A leucine on a loop between two strands is the landmark of this site, with several binder side chains gathered around it. It belongs to a chalcone isomerase domain-containing protein from the Elliptochloris clade, and the binder is a nanobody. All structures and outcomes here come from computation, and none has been checked by experiment.

Target sequence: MFRTSEDCKVTAEKEAKTGTQFPGTFCHLRKKDCPSIVGVGARAKRLLGVKNVDVYALGLYVDSAAVKEKVAPKYRDQAPGALSDSQQLLDEVACCNEVEKTLRIVVTSGLVNQSRFTKGIRESLTQPLQKAGALQPLDDFEARFAGAEFHKGMEVAFSNTRSGGLALRIGGKDAGVVDSQKFTDAFFGLYMGADPVSKDGRSSIARGLATLVAQP

Starting nanobody: QVQLQESGGGSVQAGGSLKLSCAASGRIGIIEEMGWFRQAPGQDREFVATILTEGETFYADSVKGRFTISRDNAKNTGYLQMNSLKPEDTAVYYCAAEPGFNLFSRKLYIYWGQGTQVTVSS

Co-folded model of the target and the binder:
């Protein structure tokens, strides 16, 4: 029996809180054999600590073949349940340049604007980058948002390059590369680290990576 | 360091109105979020309303349609117009402010005022 082209598709995922659809694959840096979805989540703002407003949805895509080749061998003797919440696995994928990964953000609230977006990155990444002696990438990152007008439904995509940079696509327009390994690692650490921006997003990504690593 | 000063509290008959003010001062830039909480005797502190720099507002269900929050960004001052007041609205009202709103951090830094008494007589 022949498999159809639909049998080979990676299934889209819906982020439950916002209803945002994330296609099963997403093309940022390449036009074919693109990274596959491994997890979705939402960032909620806690208004004065008491009320949540969902401000954006996120999805992480990875090069599945690269994960299976470069990462999975290190975990082949581990029980599947042990990997579904593994910070070690998350860190391995986050820091591996050979694993192309894309964080796709979809704006779901007018609370997301250029000033809050760039200021938030600077505030969150200054301390780790200062410790590493690498603050110049913050200015480079911020400059790439000049003139951007945020709106509900706007897409912002971030992908690592093999040389250790962070490539940006803002509202569907190529915005170049922040050429810093330390900045790129710190950026993905916001979502895949131990103190994530989205707890549900990290959990979804961890489960998706564990499933992927368990595949032959 | 941020300091918040409330004013406008007092006593009013049921059905009446009051307008509270909260002035922010100190070493501050623009205050990203300002809001009001209240605490009746023997009760936990309860969220009332909040407003963001761009003017978007959020209210507790118990005050929707009766209270209106607003702000003057040039003065770093927030306001709470309280209409159709009920005895159940009797409480100490606290101003709260969050100077930062970070899309990429779950951390919260909230400053509080000293409170202003609102008393609604039946």
């Amino acid at each position: 029996m022949f498999r159809t082209s639909e049998d080979c598709k990676v299934t889209a995922e819906k982020e439950a809180k916002t209803g945002t659809q994330f296609p099963g694959t997403f093309c940022h840096l390449r036009k074919k054999d693109c990274p596959s979805i491994v997890g979705v989540g939402a960032r909620a703002k806690r208004l004065l600590g008491v009320k949540n407003v969902d401000v954006y949805a996120l999805g992480l895509y990875v090069d599945s073949a690269a994960v299976k080749e470069k990462v999975a061998p290190k975990y082949r003797d581990q029980a599947p349940g042990a990997l579904s919440d593994s910070q070690q696995l998350l860190d391995e994928v986050a820091c591996c340049n050979e694993v192309e990964k894309t964080l796709r953000i979809v704006v779901t609230s007018g609370l997301v604007n250029q000033s809050r977006f760039t200021k938030g990155i600077r505030e969150s990444l200054t301390q780790p980058l200062q410790k590493a002696g690498a603050l110049q990438p913050l200015d480079d990152f911020e400059a790439r948002f000049a003139g951007a007008e945020f709106h509900k439904g706007m897409e912002v995509a971030f992908s690592n390059t093999r040389s250790g940079g962070l490539a940006l696509r803002i509202g569907g327009k190529d915005a170049g590369v922040v050429d810093s390994q330390k900045f790129t690692d710190a950026f993905f650490g916001l979502y895949m680290g131990a103190d994530p921006v989205s707890k549900d997003g990290r959990s979804s990504i961890a489960r998706g990576l564990a499933t992927l690593v368990a595949q032959p | 360091q941020v300091q918040l000063q409330e004013s406008g509290g007092g006593s009013v008959q049921a059905g009446g109105s009051l307008k509270l003010s909260c002035a922010a001062s100190g070493r501050i830039g623009i205050i990203e979020e300002m809001g009001w909480f209240r605490q009746a005797p023997g009760q936990d502190r309860e969220f009332v309303a909040t407003i963001l720099t761009e003017g978007e507002t959020f209210y507790a269900d118990s005050v929707k349609g009766r209270f209106t929050i607003s702000r003057d960004n040039a003065k770093n001052t927030g306001y709470l117009q309280m209409n159709s007041l009920k005895p159940e609205d009797t409480a100490v009202y606290y101003c709260a402010a969050e100077p930062g709103f970070n899309l990429f951090s779950r951390k919260l830094y909230i400053y509080w005022g000293q409170g202003t008494q609102v008393t609604v007589s039946s």

Residues are numbered sequentially along each chain, not by an antibody scheme. At the start, binder Glu33, Phe37, Ala96 and Ile110 surround that leucine, target Leu48. Binder glutamates pair with target Lys45 and Arg116, while CDR3 lies between the target strand carrying Arg43 and the helix carrying Phe117. Each round applies one or more swaps to the best design so far, called the reference.

Round 1 tries Phe101Glu + Arg106His in CDR3. Binder Phe101 rests against target Lys45, Leu111 and Arg116. Binder Arg106 forms a salt bridge with target Asp195 and also contacts Pro196, Val197 and Lys199. The variant is far inferior by the score and is dropped. It cannot be placed reliably on the target, so contacts offer no explanation, though burying a charge in place of an aromatic ring is a plausible cost.

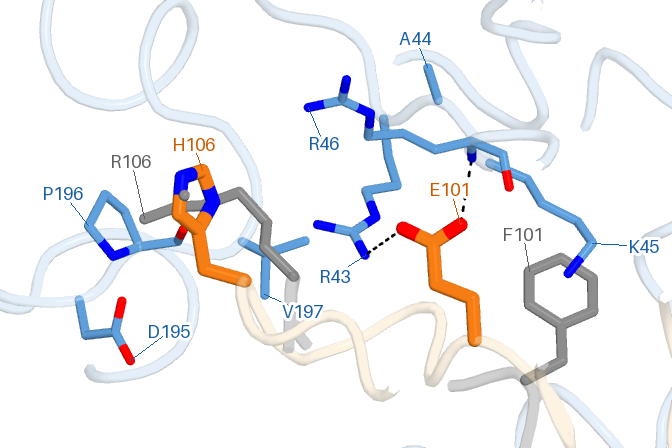
Phe101Glu + Arg106His near target Lys45 and Asp195, with old side chains in gray, new ones in orange and target residues in blue. The close-ups each come from a single predicted structure, whose polar contacts are dashed; the text counts only contacts that most of the models share.

Round 2 makes the CDR2 swap Phe58Tyr, adding a hydroxyl to a ring that leans on target Leu47. The two designs come out about level in silico, so the reference stands. The tyrosine has no consistent partner on the target, which suggests that this contact contributes little at this stage.

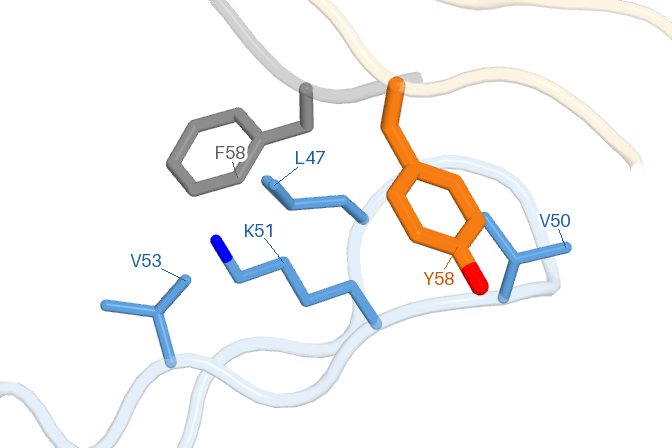
Phe58Tyr beside target Leu47, Val50, Lys51 and Val53.

Round 3 tests Leu52Phe + Leu108Tyr. In CDR2, Leu52 only grazes target Leu47 and Leu111, and in CDR3, Leu108 just reaches target Lys45 and Arg46. The modelled interface improves, and both swaps enter the reference. Binder Phe52 now sits against target Lys45, Leu47 and Leu111, whereas Tyr108 remains peripheral. Binder Thr50 gains contact with target Leu48, and binder Glu56 and Phe58 with target Leu111, although framework Phe47 leaves target Val50. The larger ring at 52 probably fills a loose spot, but neither swap is tested alone.

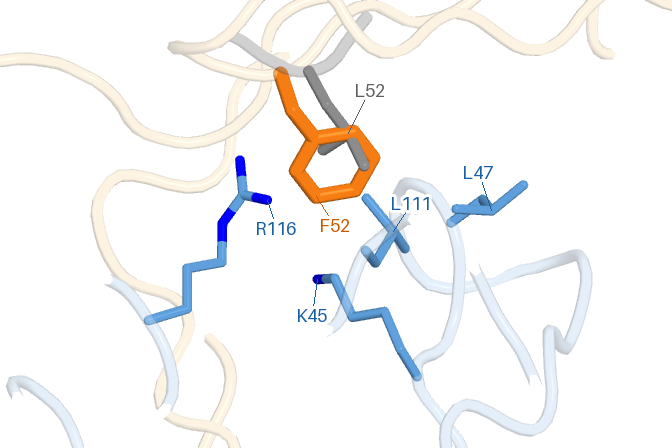
Leu52Phe among target Lys45, Leu47, Leu111 and Arg116.

Round 4 introduces Glu54Gln in CDR2, where the glutamate currently hydrogen-bonds to target Asn113. This variant outperforms the reference in silico and replaces it. Glutamine keeps the same bond, so the contacts do not explain the gain. A neutral amide may simply cost less to withdraw from water than a carboxylate without a salt bridge.

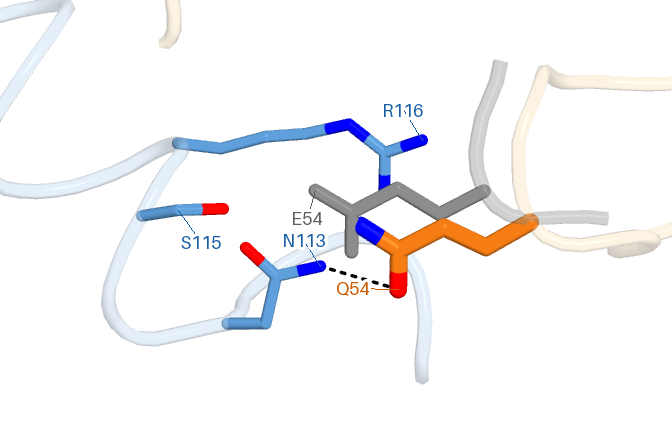
Glu54Gln next to target Asn113, Ser115 and Arg116.

Round 5 combines Phe52Pro + Leu103Asp + Tyr108Phe. Binder Phe52 covers target Lys45, Leu47 and Leu111, and binder Tyr108 now lies against target Arg46. In CDR3, Leu103 nestles among target Val112, Arg116 and Phe117, its backbone bonded to Arg43 and Tyr56. The modelled interface deteriorates sharply, and the swaps are discarded. No dependable pose emerges. An aspartate in a largely nonpolar pocket is a likely liability, as is a proline that removes the ring and constrains CDR2.

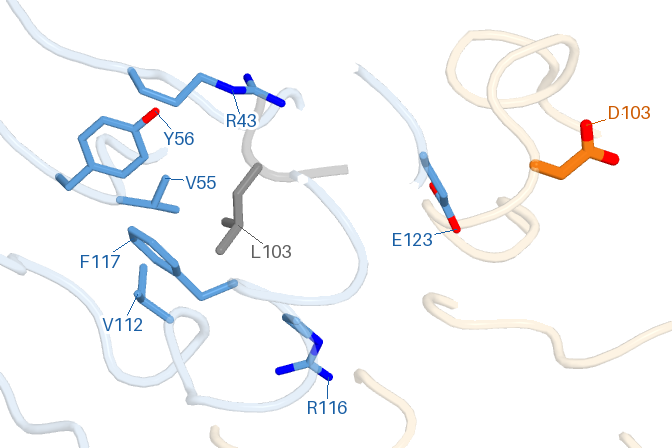
Leu103Asp, with the variant laid onto the earlier design's pose, near target Arg43, Tyr56, Val112 and Phe117.

Round 6 brings Glu33Gly + Glu98Met + Asn102Ser. Glu33 in CDR1 and Glu98 in CDR3 both pair with target Lys45, and Glu33 also lies along target Leu47 and Leu48, bonding to the latter's backbone. Binder Asn102 touches target Gly120 and hydrogen-bonds to Arg43 and Ser124. By the score, the result is far inferior, so the reference holds. The nanobody shifts: Gly33 hardly reaches target Leu48, Met98 meets both target leucines, and Ser102 bonds to target Lys45 and Glu123. These contacts probably cannot repay the loss of both salt bridges.

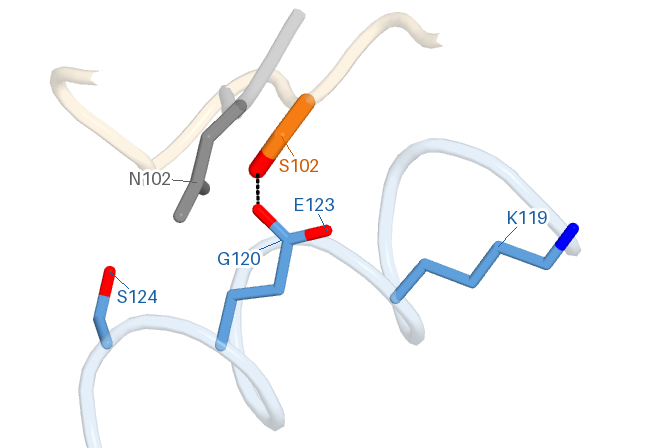
Asn102Ser by target Lys119, Gly120, Glu123 and Ser124.

Round 7 tries Gly35Phe, at a CDR1 glycine that lightly brushes target Leu48. The variant underperforms badly in silico and is set aside. The new ring does contact Leu48, but binder Glu33 loses its packing against both target leucines and its bond to the Leu48 backbone. The space above the glycine seems necessary for the target loop to settle.

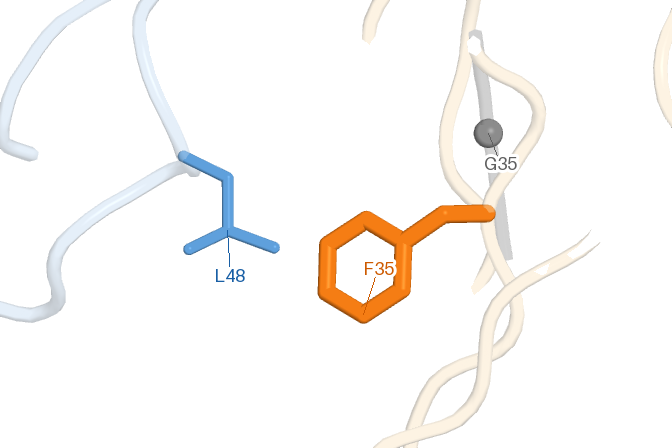
Gly35Phe beside target Leu48.

Round 8 applies Glu33Phe + Thr50Tyr + Asn102His. Binder Glu33 pairs with target Lys45 and, like Thr50 in CDR2, lines target Leu47 and Leu48. Binder Asn102 links target Arg43, Gly120 and Ser124. The modelled interface deteriorates greatly, leaving the reference unchanged. With no trustworthy placement to inspect, crowding by three larger rings is only a guess at the cause.

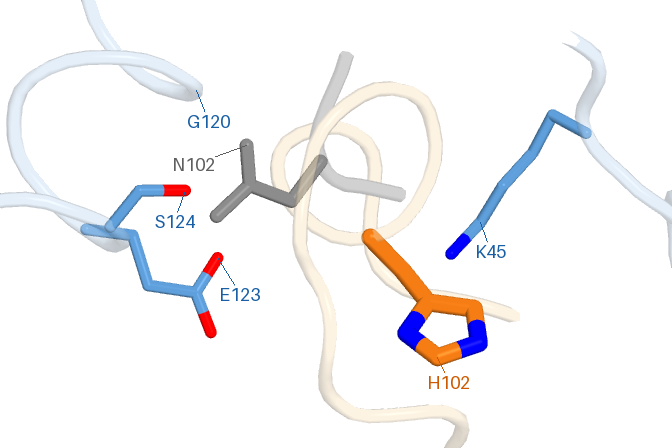
Asn102His near target Lys45, Gly120, Glu123 and Ser124.

Round 9 tests Glu32Trp + Phe58His + Ser105Gly, one swap in each CDR. Binder Glu32 pairs with target Arg116, binder Phe58 by now contacts target Leu47, Val53 and Leu111, and the backbone of binder Ser105 bonds to target Arg43. This combination is far inferior by the score and is not kept. Gly105 preserves the backbone bond, and Trp32 lies on target Lys45, Leu111 and Arg116 without a salt bridge. His58 trades nonpolar packing for a hydrogen bond to target Lys51, and framework Phe47 loses target Leu47, Leu48 and Lys51. Lost charge pairing and a thinner hydrophobic cover may both contribute.

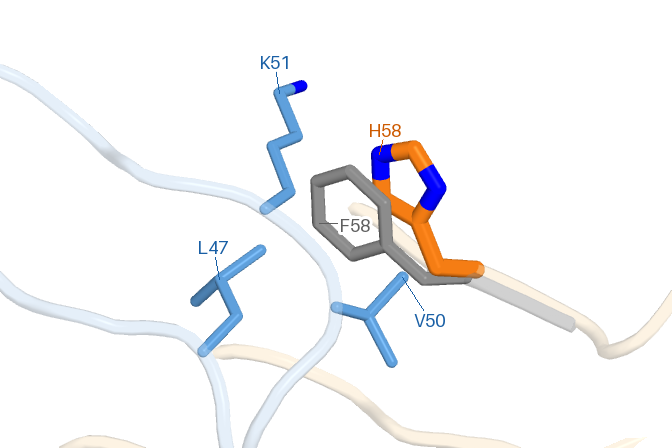
Phe58His, with the old binder laid onto the new pose, near target Leu47, Val50 and Lys51.

Round 10 makes the single swap Arg106Leu, replacing the side chain that pairs with target Asp195, bonds to the Pro196 backbone and lies against Val197 and Lys199. The modelled interface is essentially as good as before, and the reference keeps its arginine. Leucine retains the packing on Val197 and Lys199. Relief of repulsion from that lysine may offset the lost polar bonds. This tolerance casts suspicion on Phe101Glu in round 1, though histidine at 106 is untested alone.

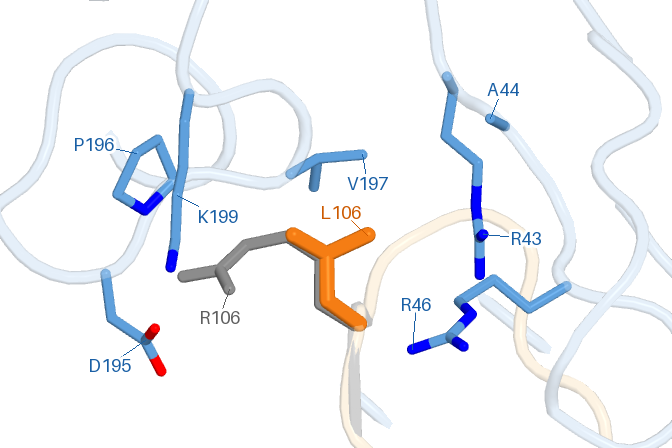
Arg106Leu alongside target Asp195, Pro196, Val197 and Lys199.

Round 11 tries Gly35Arg, at the glycine that skims target Leu48. In silico, the variant underperforms by a wide margin and is dropped. The arginine brings positive charge near target Lys45, and binder Glu33 loses the same contacts as in round 7. Since an aromatic and a basic side chain disrupt it alike, bulk is probably the shared problem.

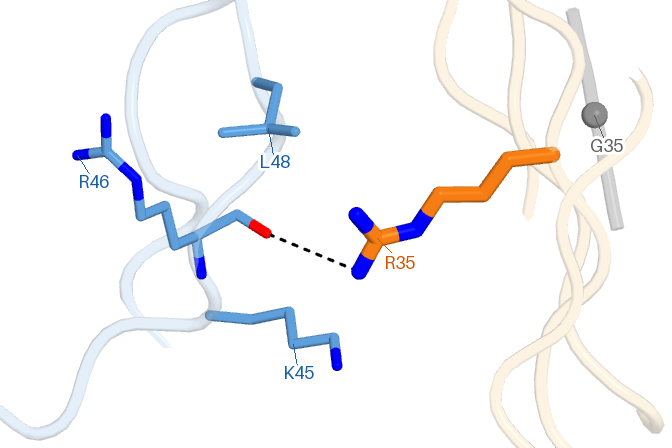
Gly35Arg near target Lys45, Arg46 and Leu48.

Round 12 combines Thr53Asp + Gly100Lys + Tyr108Glu. In CDR2, Thr53 hydrogen-bonds to target Arg116. In CDR3, Gly100 has no lasting target contact and Tyr108 rests on target Arg46. The variant is superior by the score, and all three swaps join the reference. Asp53 forms a salt bridge with target Arg116 and Glu108 forms one with target Arg46, while Lys100 finds no regular partner. Binder Glu32 switches from target Arg116 to Lys119, which also bonds to the backbone of binder Phe101. Better charge matching on this basic surface is the likely reason, though the credit cannot be divided.

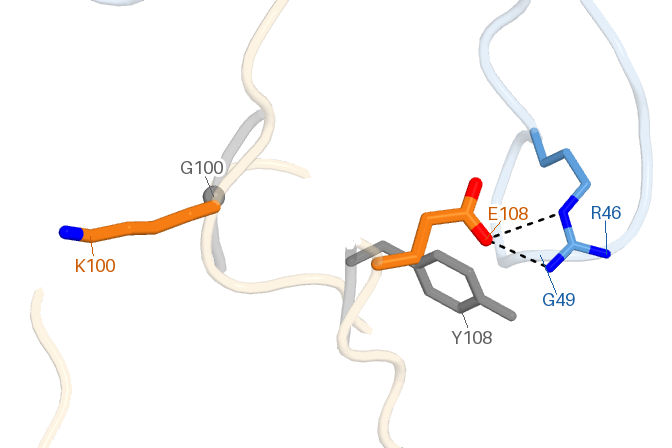
Tyr108Glu + Gly100Lys, shown with target Arg46 and Gly49.

Round 13 introduces Glu33Ile + Phe104Leu. Binder Glu33 engages target Lys45, Leu47 and Leu48. In CDR3, Phe104 sits among target Phe117, Gly120, Ile121, Leu190 and Tyr191, with a backbone bond to Ser124. The modelled interface deteriorates markedly, and the reference stays. Ile33 keeps only target Leu48, while Leu104 reaches target Gly120, Ile121 and Val197 but neither aromatic residue. A lost salt bridge and an underfilled pocket could each be responsible.

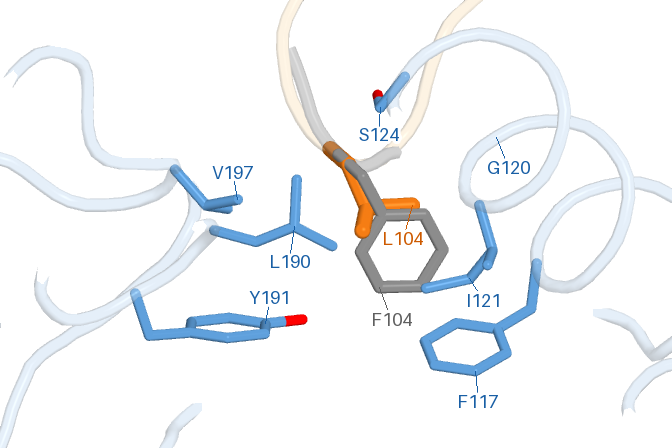
Phe104Leu among target Phe117, Ile121, Leu190 and Tyr191.

Round 14 applies Glu33Leu + Asp53Tyr + Ser105Arg. The two binder acids pair with target Lys45 and Arg116 respectively, and the serine backbone bonds to target Arg43. The design underperforms heavily in silico and is discarded. Leu33 touches only target Leu47, and Tyr53 has no stable contact. Arg105 adds a salt bridge to target Glu123 and a backbone bond to Lys45, apparently too little to compensate for removing two acids from opposite a basic surface.

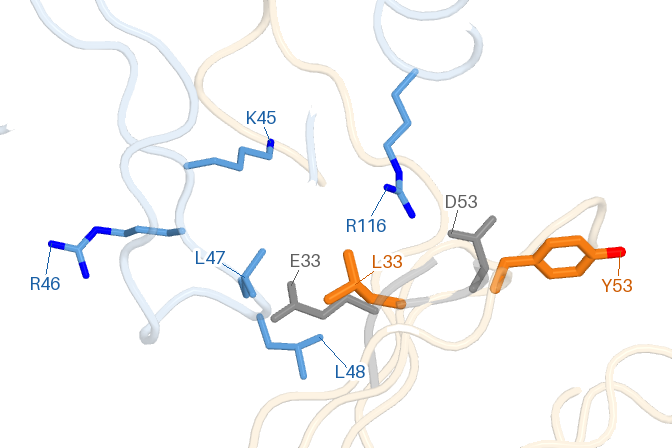
Glu33Leu + Asp53Tyr near target Lys45, Leu47, Leu48 and Arg116.

Round 15 tests Phe52Met + Glu56Gln + Ile110Tyr. In CDR2, Phe52 spans target Lys45, Leu47 and Leu111, while Glu56 touches target Leu111 and pairs with Arg116. In CDR3, Ile110 flanks target Leu48. The variant proves far inferior by the score, so none of these swaps is kept. Met52 holds only target Leu111, and Gln56 exchanges its salt bridge for a bond to the target Gly110 backbone. Tyr110 keeps Leu48 and adds bonds to the backbone of target Arg46 and Gly49, but framework Phe47 loses target Leu47 and Lys51. The extra hydrogen bonds seem a poor exchange for packing and charge pairing.

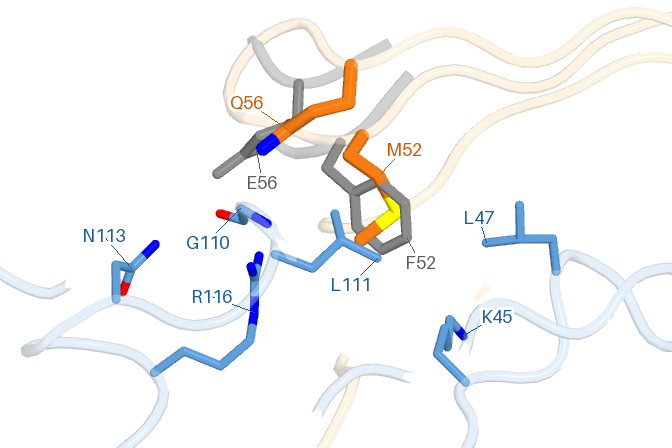
Phe52Met + Glu56Gln beside target Lys45, Leu47, Gly110, Leu111 and Arg116.

The best design is the reference from round 12, carrying Leu52Phe + Thr53Asp + Glu54Gln + Gly100Lys + Leu108Glu relative to the start. It far outperforms the starting nanobody in silico, and its interface is predicted with confidence.

Final nanobody: QVQLQESGGGSVQAGGSLKLSCAASGRIGIIEEMGWFRQAPGQDREFVATIFDQGETFYADSVKGRFTISRDNAKNTGYLQMNSLKPEDTAVYYCAAEPKFNLFSRKEYIYWGQGTQVTVSS

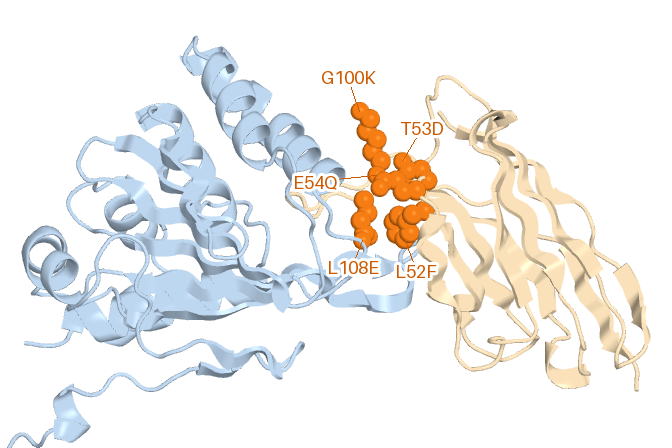
The final complex, with the target in pale blue, the binder in pale orange and side chains that differ from the start as orange spheres.

Against this target, the predictions favor hydrophobic anchors bordered by acids. Binder Leu103 and Phe104 fill the nonpolar space around target Phe117, with Phe101 packed nearby and the CDR3 backbone bonded to target Arg43. Aromatic rings at binder positions 47, 52 and 58 cover target Leu47, the latter two also reaching Leu111. Acids suit the surrounding charges: binder Glu33 and Glu98 for target Lys45, Asp53 and Glu56 for target Arg116, Glu32 for target Lys119, and Glu108 for target Arg46. Binder position 54 does better with a neutral amide, and 106 accepts leucine as well as arginine.

The clearest thing to avoid is bulk at binder position 35, where glycine appears to leave room for target Leu48. The predictions also disfavor every variant that replaces binder Glu33, or that shrinks or charges a hydrophobic anchor, although those swaps always come in combination with others.